# Mutating a nanobody against a pyrin domain-containing protein

The target is a pyrin domain-containing protein from Pomacentridae.

Target sequence: MTTPKEILLRTLEELGKEEFDKFKWYLNQEGVLEDFKSIPKSRLEDANRVNTVDQMVQINGTTNAIKVTEKVLMKMNKIELVRKISRTIKECTGK

Starting nanobody, numbered sequentially along the chain: QVQLQESGGGLVQAGDSLRLSCAASGRTSDILEIGWFRQAPGKEREFVAGIYWYGDNTHYADFVKGRFTISRDNVKNTVYLQMNSLKPEDTAVYYCAAGLLGEDNFDDDGDFYWGQGTQVTVSS

Predicted structure:
């Protein structure tokens, strides 16, 4: 069974360097999602994709990490990744 | 939770246009996408169109491509379905539905939040 962290990691691995940097920029922005805590820049500026997933889950919890990822990817026009996350979550919870 | 209210249904003639509205309230920040489904008497409910809540990405069922347009007014938290060139075959109850962040989208079977439905009847 794929874990939530593995789903998020595979998602971030689909982003190129510039896209991943923009994704981290969004994580530092206040007000991305009302329940979402921003992640301080110092935790993100040198973070690789694994570190970033760990930070998202540590600071916001697993459910909010998934929600934030989907919201940021929608803002970045990465709809195919959003759909992939949703399918994977359904497969893991509906089976 | 999220509440959805449809409006704008009615009786029109073939070839006419009609605009449906779906007003969202409650925890709208949790919405991933809003869409329209329809159900004709004796038929299964079917997807019509969807729009992602953040950004401007839309998608449509093949049978309505080119005739229907989905859009969103972010100030009113309302999603519209503009239906042009209506045919008698479009007669159905139209439902709006919300898929939530971290759950399901309209491409997969899942639990959605549903409106009450609005009747569209297209006479020849």
């Amino acid at each position: 069974m794929t874990t939530p962290k593995e789903i998020l990691l595979r998602t971030l691995e689909e982003l190129g360097k510039e896209e991943f940097d923009k994704f981290k920029w969004y994580l530092n922005q206040e007000g991305v999602l009302e329940d979402f805590k921003s992640i301080p820049k110092s935790r993100l500026e040198d973070a690789n994709r694994v570190n970033t997933v760990d930070q998202m889950v540590q600071i916001n919890g697993t459910t909010n990490a998934i929600k934030v990822t989907e919201k940021v990817l929608m803002k970045m026009n990465k709809i195919e990744l959003v759909r992939k996350i949703s399918r994977t979550i359904k497969e893991c919870t509906g089976k | 939770q999220v509440q959805l209210q449809e409006s704008g249904g009615g009786l029109v003639q073939a070839g006419d246009s009609l605009r449906l509205s779906c007003a969202a309230s409650g925890r709208t920040s949790d919405i991933l996408e809003i869409g329209w489904f329809r159900q004709a008497p004796g038929k299964e409910r079917e997807f019509v169109a969807g729009i992602y809540w953040y950004g401007d990405n839309t998608h449509y069922a093949d049978f309505v491509k080119g005739r229907f347009t989905i859009s969103r007014d972010n100030v009113k938290n309302t999603v519209y379905l503009q239906m042009n060139s209506l045919k008698p075959e479009d007669t159905a109850v139209y439902y709006c539905a919300a898929g939530l962040l971290g759950e399901d989208n309209f491409d997969d079977d899942g639990d959605f939040y549903w409106g009450q439905g609005t009747q569209v009847t297209v006479s020849s």

All structures and binding effects described here are predicted by computation, not measured in a laboratory.

## Trial 1

The template, meaning the best design so far, is initially the starting nanobody. In its CDR3 loop we change aspartate 108 to leucine and glycine 110 to serine. Asp108 rests against the target's Lys90, while Gly110 has no lasting contact.

Set against the template, the variant is predicted to bind less well. Neither new residue engages the target. An acid probably suits the positive Lys90 better than leucine does, though the serine may share the blame.

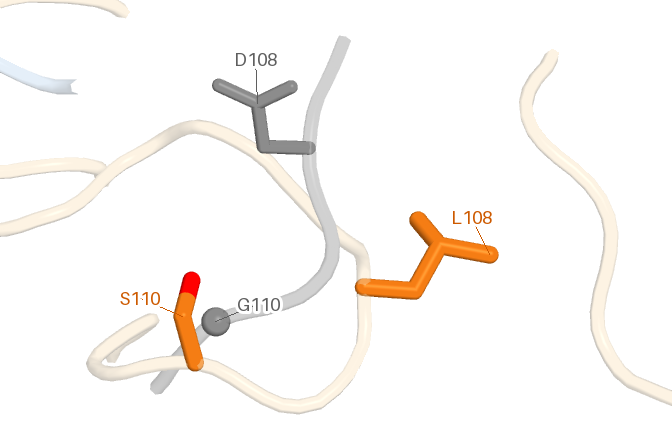
Aspartate 108 to leucine and glycine 110 to serine, with the old binder overlaid on the new pose, old side chains gray, new ones orange, and no target residue (blue in other close-ups) near enough to draw. The close-ups each come from a single predicted structure, whose polar contacts are dashed; the discussion ignores those that don't recur across predictions.

## Trial 2

We change asparagine 57 to arginine in CDR2, and leucine 101 to phenylalanine and aspartate 107 to proline in CDR3. On the target, Asn57 hydrogen-bonds to Asn77 and touches Ile79, Leu101 meets Lys67, and Asp107 forms a salt bridge with Arg83.

With these mutations, we can expect looser binding. The nanobody shifts: Arg57 keeps Asn77 but leaves Ile79, the Phe101 backbone bonds to Arg83, and Pro107 loses touch. Binder Tyr52, Tyr54 and Gly102 give up contacts with Arg83, Met74 and Glu70, respectively, which the new arrangement apparently cannot replace.

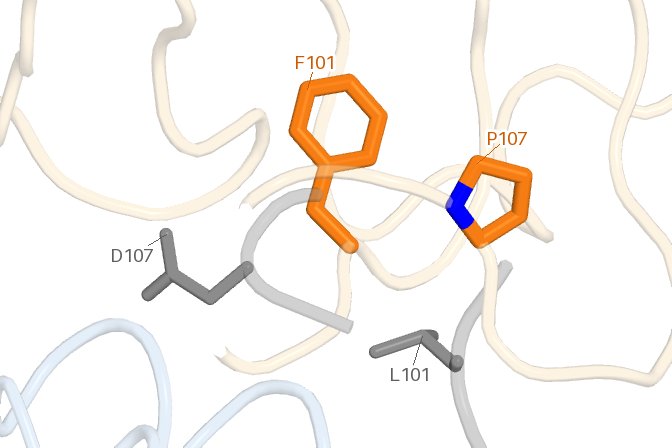
Leucine 101 to phenylalanine and aspartate 107 to proline, with the old binder overlaid on the new pose and no target residue within drawing range.

## Trial 3

Next come leucine 32 to glutamate in CDR1, with aspartate 104 to glutamate and asparagine 105 to threonine in CDR3. Leu32 lies against the target's hydrophobic Met74 and Val82. Asp104 grazes Ser86 and Lys90, and Asn105 grazes Arg83 and Ser86.

The predicted verdict is a greatly impaired binder, with no reliable placement on the target. One possible cause is an acid placed beside greasy side chains and the target's negative Glu70.

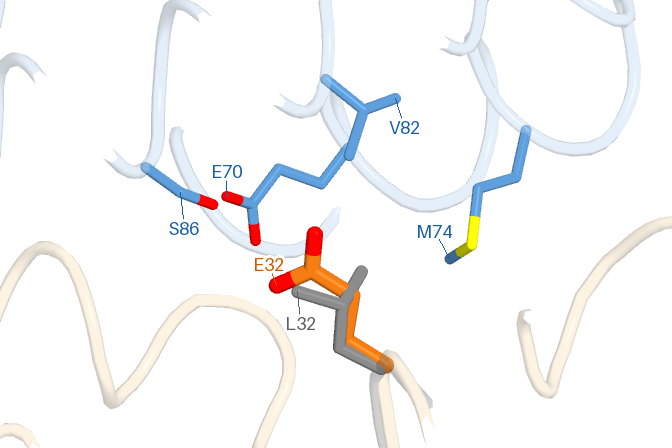
Leucine 32 to glutamate, overlaid on the earlier pose beside target Glu70, Met74, Val82 and Ser86.

## Trial 4

We change leucine 32 to aspartate and, in CDR3, aspartate 109 to lysine. Leu32 covers the target's Met74 and Val82, while Asp109 has no regular partner.

With this pair, the modelled association seems to deteriorate sharply, and the pose is again uncertain. Both variants with an acid at position 32 fare badly, suggesting that the pocket disfavors negative charge, although neither isolates that mutation.

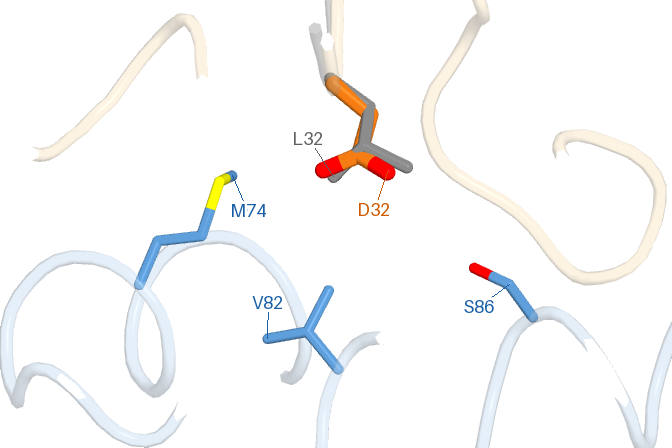
Leucine 32 to aspartate, overlaid on the earlier pose beside target Met74, Val82 and Ser86.

## Trial 5

In CDR3 we change aspartate 104 to glycine and aspartate 107 to glutamate. Asp104 brushes the target's Ser86 and Lys90, and Asp107 pairs with Arg83.

Compared with the template, predicted binding is superior, and this variant becomes the template. The contacts do not explain why: Gly104 only skims Ser86, and Glu107 skims Arg83 without the salt bridge. Glycine's flexibility might let the loop settle more comfortably.

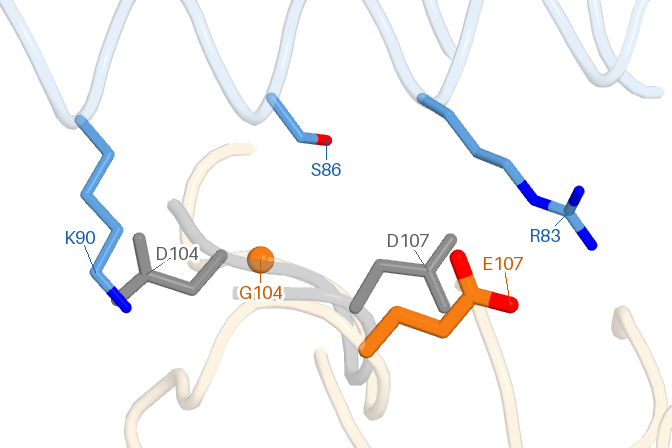
Aspartate 104 to glycine and aspartate 107 to glutamate, with target Arg83, Ser86 and Lys90.

## Trial 6

The single mutation here is leucine 32 to lysine, at the residue lying over the target's Met74 and Val82.

If we introduce it, the prediction is tighter binding, so Lys32 joins the template. It keeps both hydrophobic contacts and adds a salt bridge to Glu70 and a hydrogen bond to Ser86. Lysine probably fits because its hydrocarbon stem does leucine's job while its charged tip reaches polar partners. Elsewhere, binder Asn105 gains a hydrogen bond to the Arg83 backbone, and Asp108 meets Lys90.

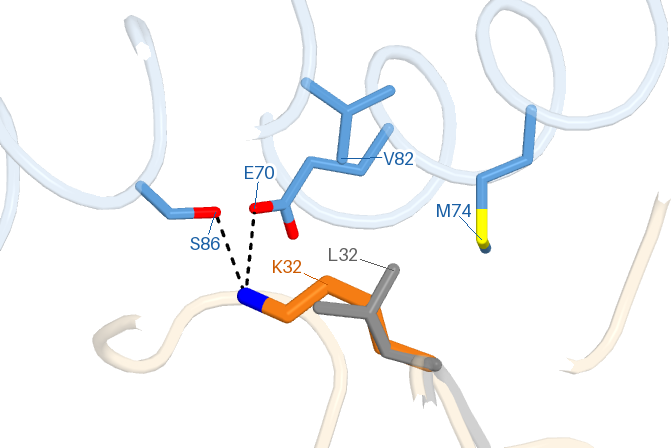
Leucine 32 to lysine, with target Glu70, Met74, Val82 and Ser86.

## Trial 7

We change arginine 27 to asparagine and lysine 32 to asparagine in CDR1, and glycine 102 to methionine in CDR3. Arg27 forms a salt bridge with the target's Asp35. Lys32 engages Glu70, Met74, Val82 and Ser86, and the Gly102 backbone hydrogen-bonds to Glu70.

The computed verdict is a severely impaired binder with no trustworthy pose. Asparagine cannot supply either salt bridge, and methionine may crowd a close backbone approach. Any of these could contribute.

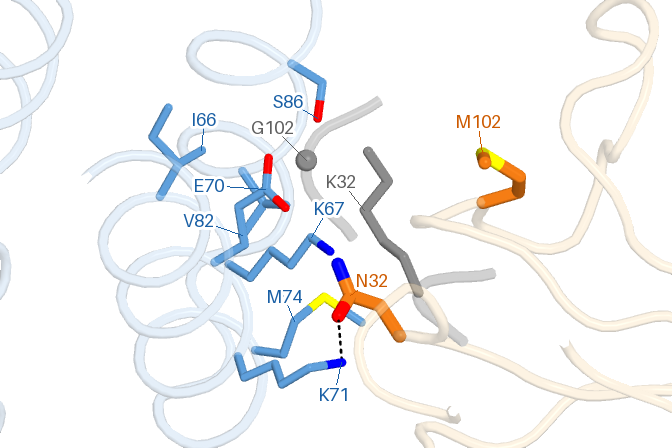
Lysine 32 to asparagine and glycine 102 to methionine, with target residues including Lys67, Glu70, Met74, Val82 and Ser86.

## Trial 8

We change glycine 55 to glutamine and histidine 59 to glutamine in CDR2, and glycine 104 to glutamine in CDR3. All three touch the target lightly: Gly55 at Met74 and Asn77, His59 at Arg83, and Gly104 at Ser86 and Lys90.

With these mutations, predicted association falls off steeply, and no dependable pose emerges. Such faint contacts explain little, but replacing two glycines may restrict the shapes the loops can adopt.

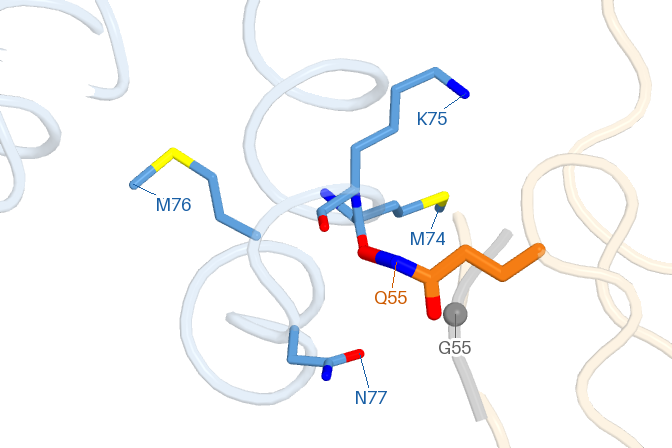
Glycine 55 to glutamine, with target Met74, Lys75, Met76 and Asn77.

## Trial 9

Along CDR3 we change glycine 102 to leucine, glutamate 103 to isoleucine and glycine 104 to aspartate. Gly102 bonds through its backbone to the target's Glu70. Glu103 brushes Glu70 and Ser86, and Gly104 brushes Ser86 and Lys90.

Against the template, computed binding is far inferior, and the variant cannot be placed with confidence. The starting design accommodates Asp104, so suspicion falls more on the other two mutations. As in trial 7, a bulky residue 102 may obstruct the approach to Glu70.

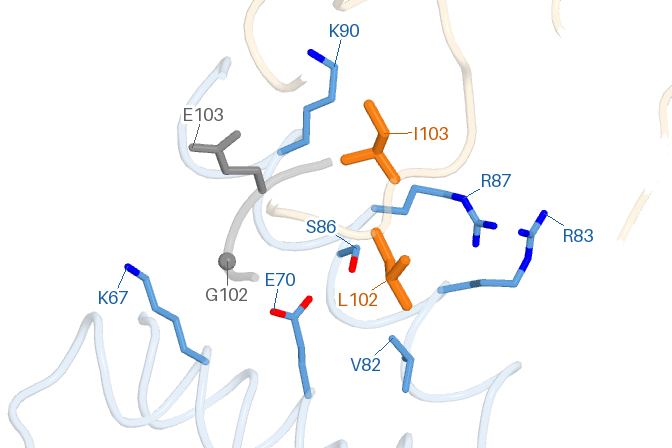
Glycine 102 to leucine and glutamate 103 to isoleucine, overlaid on the earlier pose near target residues including Glu70, Arg83 and Ser86.

## Trial 10

We change glycine 104 to asparagine and glycine 110 to glutamate. Both CDR3 glycines skim the target's Lys90, and Gly104 also skims Ser86.

Introducing the pair gives looser predicted binding. Asn104 just reaches Lys90, and Glu110 finds no partner. Binder Asp30, Asp108 and Asp109 gain salt bridges to Lys67, Arg87 and Lys90, respectively, while Arg27 loses Asp35 and Asp108 loses Lys90. Extra salt bridges do not guarantee an improvement, and the glycines' flexibility may be worth more.

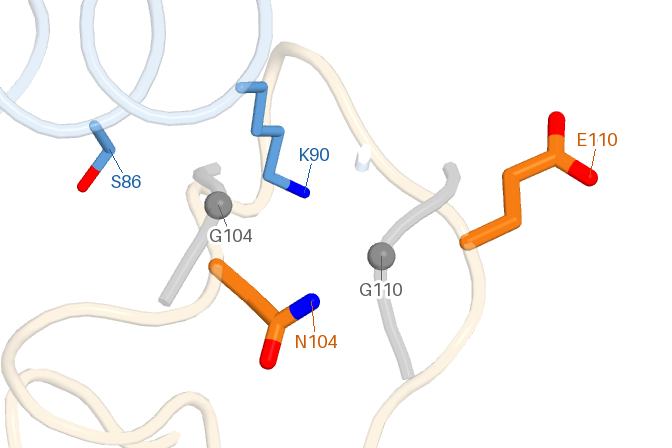
Glycine 104 to asparagine and glycine 110 to glutamate, with target Ser86 and Lys90.

## Trial 11

We change asparagine 105 to proline. This CDR3 asparagine leans on the target's Arg83 and hydrogen-bonds to its backbone.

The predicted verdict is an equivalent binder, so the template stands. Pro105 nestles against Ser86, Arg87 and Lys90, and binder Lys32 adds packing with Glu70, while Asp108 lets go of Lys90. The new packing seems to offset the lost hydrogen bonds.

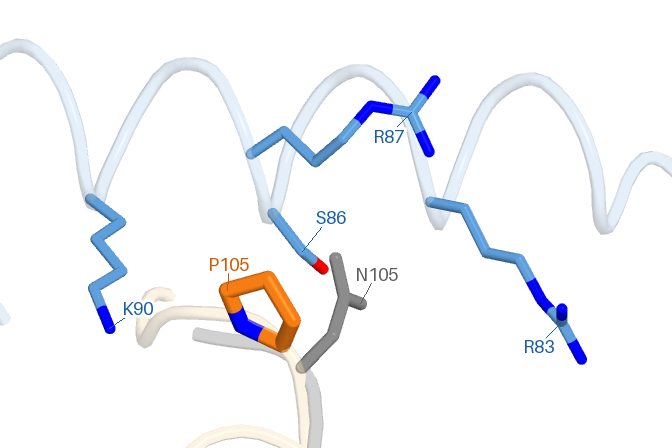
Asparagine 105 to proline, with target Arg83, Ser86, Arg87 and Lys90.

## Trial 12

Now asparagine 105 to proline is paired with phenylalanine 106 to leucine. Asn105 holds the target's Arg83, whereas Phe106 makes no consistent contact.

With both, the modelled association seems to hold, and the template is unchanged. Pro105 sits against Ser86 and Arg87, and Leu106 stays clear of the target. Comparison with trial 11 suggests that the ring at position 106 contributes little.

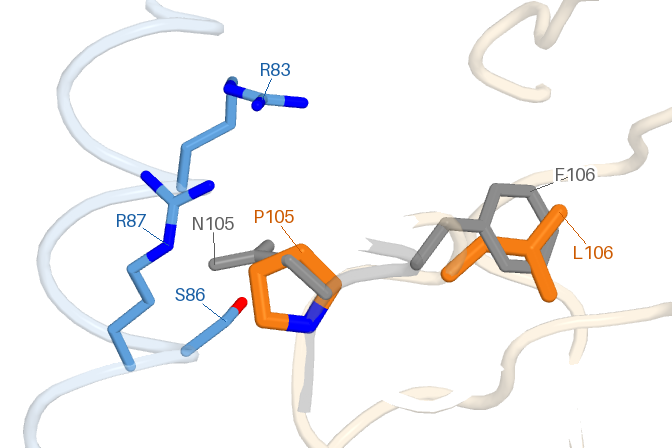
Asparagine 105 to proline and phenylalanine 106 to leucine, with target Arg83, Ser86 and Arg87.

## Trial 13

We change asparagine 57 to histidine and asparagine 105 to alanine. Asn57 bonds to the target's Asn77 and touches Ile79, while Asn105 engages Arg83.

Beside the template, this variant's predicted binding is inferior. His57 retains only Ile79, Ala105 merely grazes Ser86, and binder Tyr52 loses its hydrogen bond to Arg83. The weakened hold on Arg83 may be responsible, with alanine offering little of proline's compensating packing.

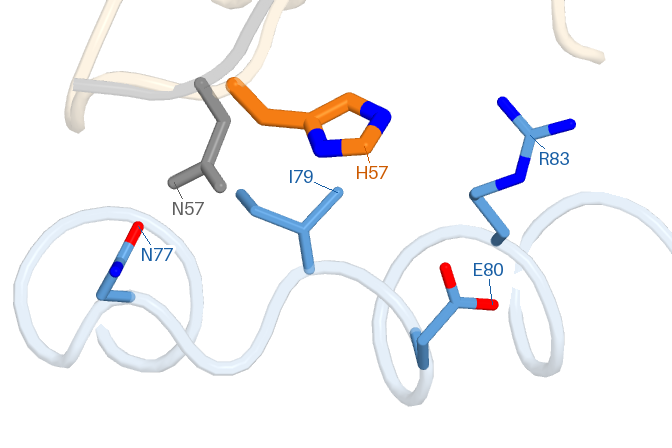
Asparagine 57 to histidine, with target Asn77, Ile79, Glu80 and Arg83.

## Trial 14

We change lysine 32 to leucine, tyrosine 54 to aspartate and asparagine 105 to leucine. Lys32 spans the target's Glu70, Met74, Val82 and Ser86. Tyr54, in CDR2, bonds to Glu34 and lies across Lys71, Met74 and Lys75, and Asn105 holds Arg83.

With these in place, we can expect looser binding. All three keep their packing but lose their original polar bonds. Asp54 gains salt bridges to Lys71 and Lys75, and binder Glu107 gains one to Arg87, yet these apparently fail to cover the losses.

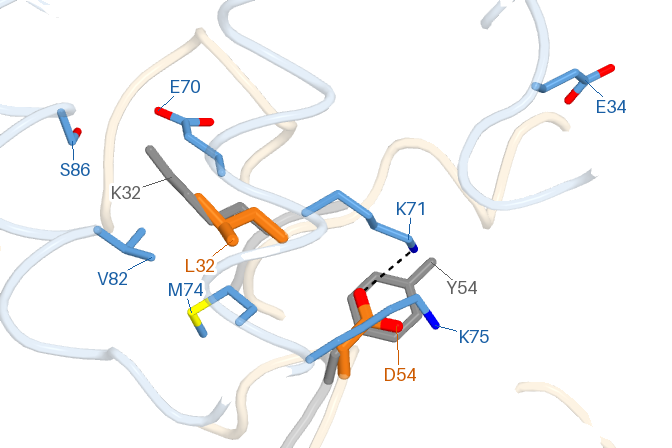
Tyrosine 54 to aspartate and lysine 32 to leucine, with target residues including Glu34, Glu70, Lys71, Met74 and Lys75.

## Trial 15

We change aspartate 56 to glycine and asparagine 57 to alanine in CDR2, and glycine 99 to valine in CDR3. The Asp56 backbone and Asn57 both hydrogen-bond to the target's Asn77, and Asn57 touches Ile79. Gly99 has no stable contact.

The computed verdict is an improved binder, and all three mutations enter the template. Ala57 keeps Ile79, both bonds to Asn77 disappear, and Gly56 and Val99 have no lasting partners. Binder Lys32 trades packing on Val82 for Glu70, and Ser29 leaves Glu34 and Lys71. These contacts do not account for the gain, which might come from loop shape.

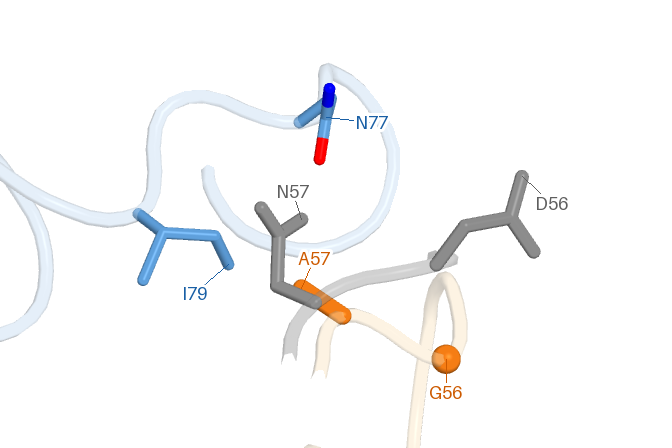
Asparagine 57 to alanine and aspartate 56 to glycine, with target Asn77 and Ile79.

## Trial 16

We change leucine 101 to isoleucine. This CDR3 leucine rests against the target's Lys67 and Lys71.

With this mutation, the modelled association seems to deteriorate. Ile101 keeps both lysines and adds Met74, but binder Lys32 loses its packing with Glu70, and Tyr54 its hydrogen bond to Glu34. Isoleucine branches closer to the backbone, which may nudge these neighbors out of position.

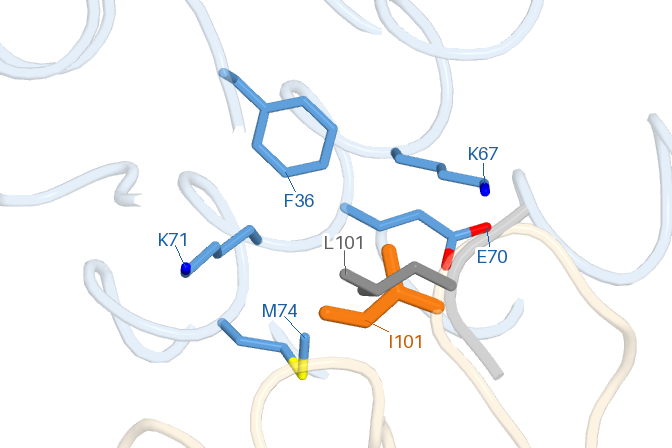
Leucine 101 to isoleucine, with target Phe36, Lys67, Glu70, Lys71 and Met74.

## Trial 17

We change lysine 32 to leucine, this time alone. Lys32 lies along the target's Glu70 and Met74, with a salt bridge to Glu70 and a hydrogen bond to Ser86.

Set against the template, predicted binding is far inferior. Leu32 retains only Met74. Binder Tyr54, Asn105 and Asp108 also lose contacts with Glu34, Arg83 and Lys90, respectively, although Asn105 gains a bond to Ser86. Together with trial 6, this suggests that lysine's charged tip steadies the wider interface.

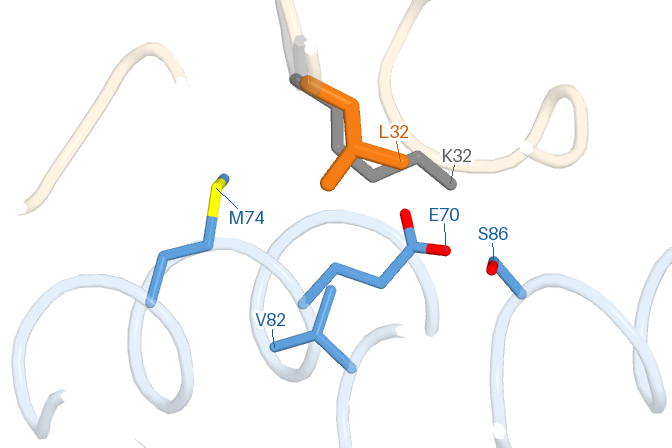
Lysine 32 to leucine, with target Glu70, Met74, Val82 and Ser86.

## Trial 18

In CDR1 we change serine 29 to isoleucine. Ser29 hydrogen-bonds to Asp35 in a loop of the target.

If we introduce it, the prediction is steady binding, and the template keeps its serine. Ile29 rests against Glu34 and Asp35, apparently exchanging a hydrogen bond for packing of similar worth.

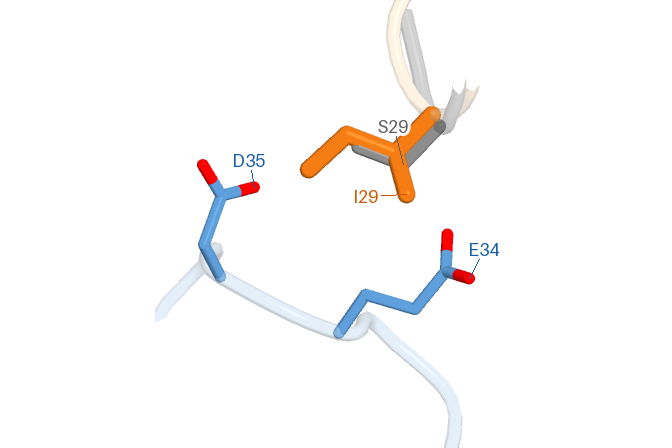
Serine 29 to isoleucine, with target Glu34 and Asp35.

## The resulting design

The best design is the template from trial 15. It carries Lys32, Gly56, Ala57, Val99, Gly104 and Glu107, has a confidently modelled interface, and is predicted to bind far better than the starting nanobody.

Final sequence: QVQLQESGGGLVQAGDSLRLSCAASGRTSDIKEIGWFRQAPGKEREFVAGIYWYGGATHYADFVKGRFTISRDNVKNTVYLQMNSLKPEDTAVYYCAAVLLGEGNFEDDGDFYWGQGTQVTVSS

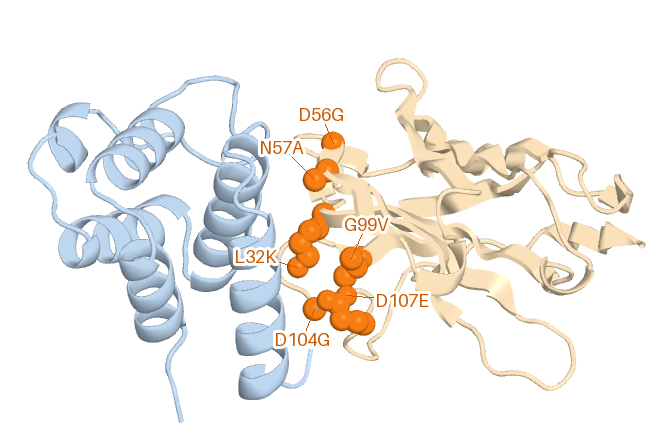
The whole final complex, with the target pale blue, the binder pale orange and side chains that differ from the start as orange spheres.

## What this target wants

The predictions most clearly favor lysine at binder position 32, where a long stem meets the target's Met74 and a positive tip reaches Glu70 and Ser86. Around it, they favor retaining Tyr52 against Met74, Ile79 and Arg83, Tyr54 against Glu34, Lys71, Met74 and Lys75, and Leu101 against Lys67 and Lys71. A small Ala57 suffices beside Ile79, and the hydrogen bonds to Asn77 appear dispensable.

In CDR3, the best design uses glycine at 102 for a backbone bond to Glu70, another glycine at 104, and acids at 107 to 109 facing the target's Arg87 and Lys90. Binder position 105 accepts asparagine or proline, and positions 29 and 106 tolerate the swaps tried.

The predictions argue against leucine at 32 and isoleucine at 101. Less certainly, because these come with other mutations, they also disfavor acids or asparagine at 32, bulk at 102, and replacing the glycines at 55, 104 and 110.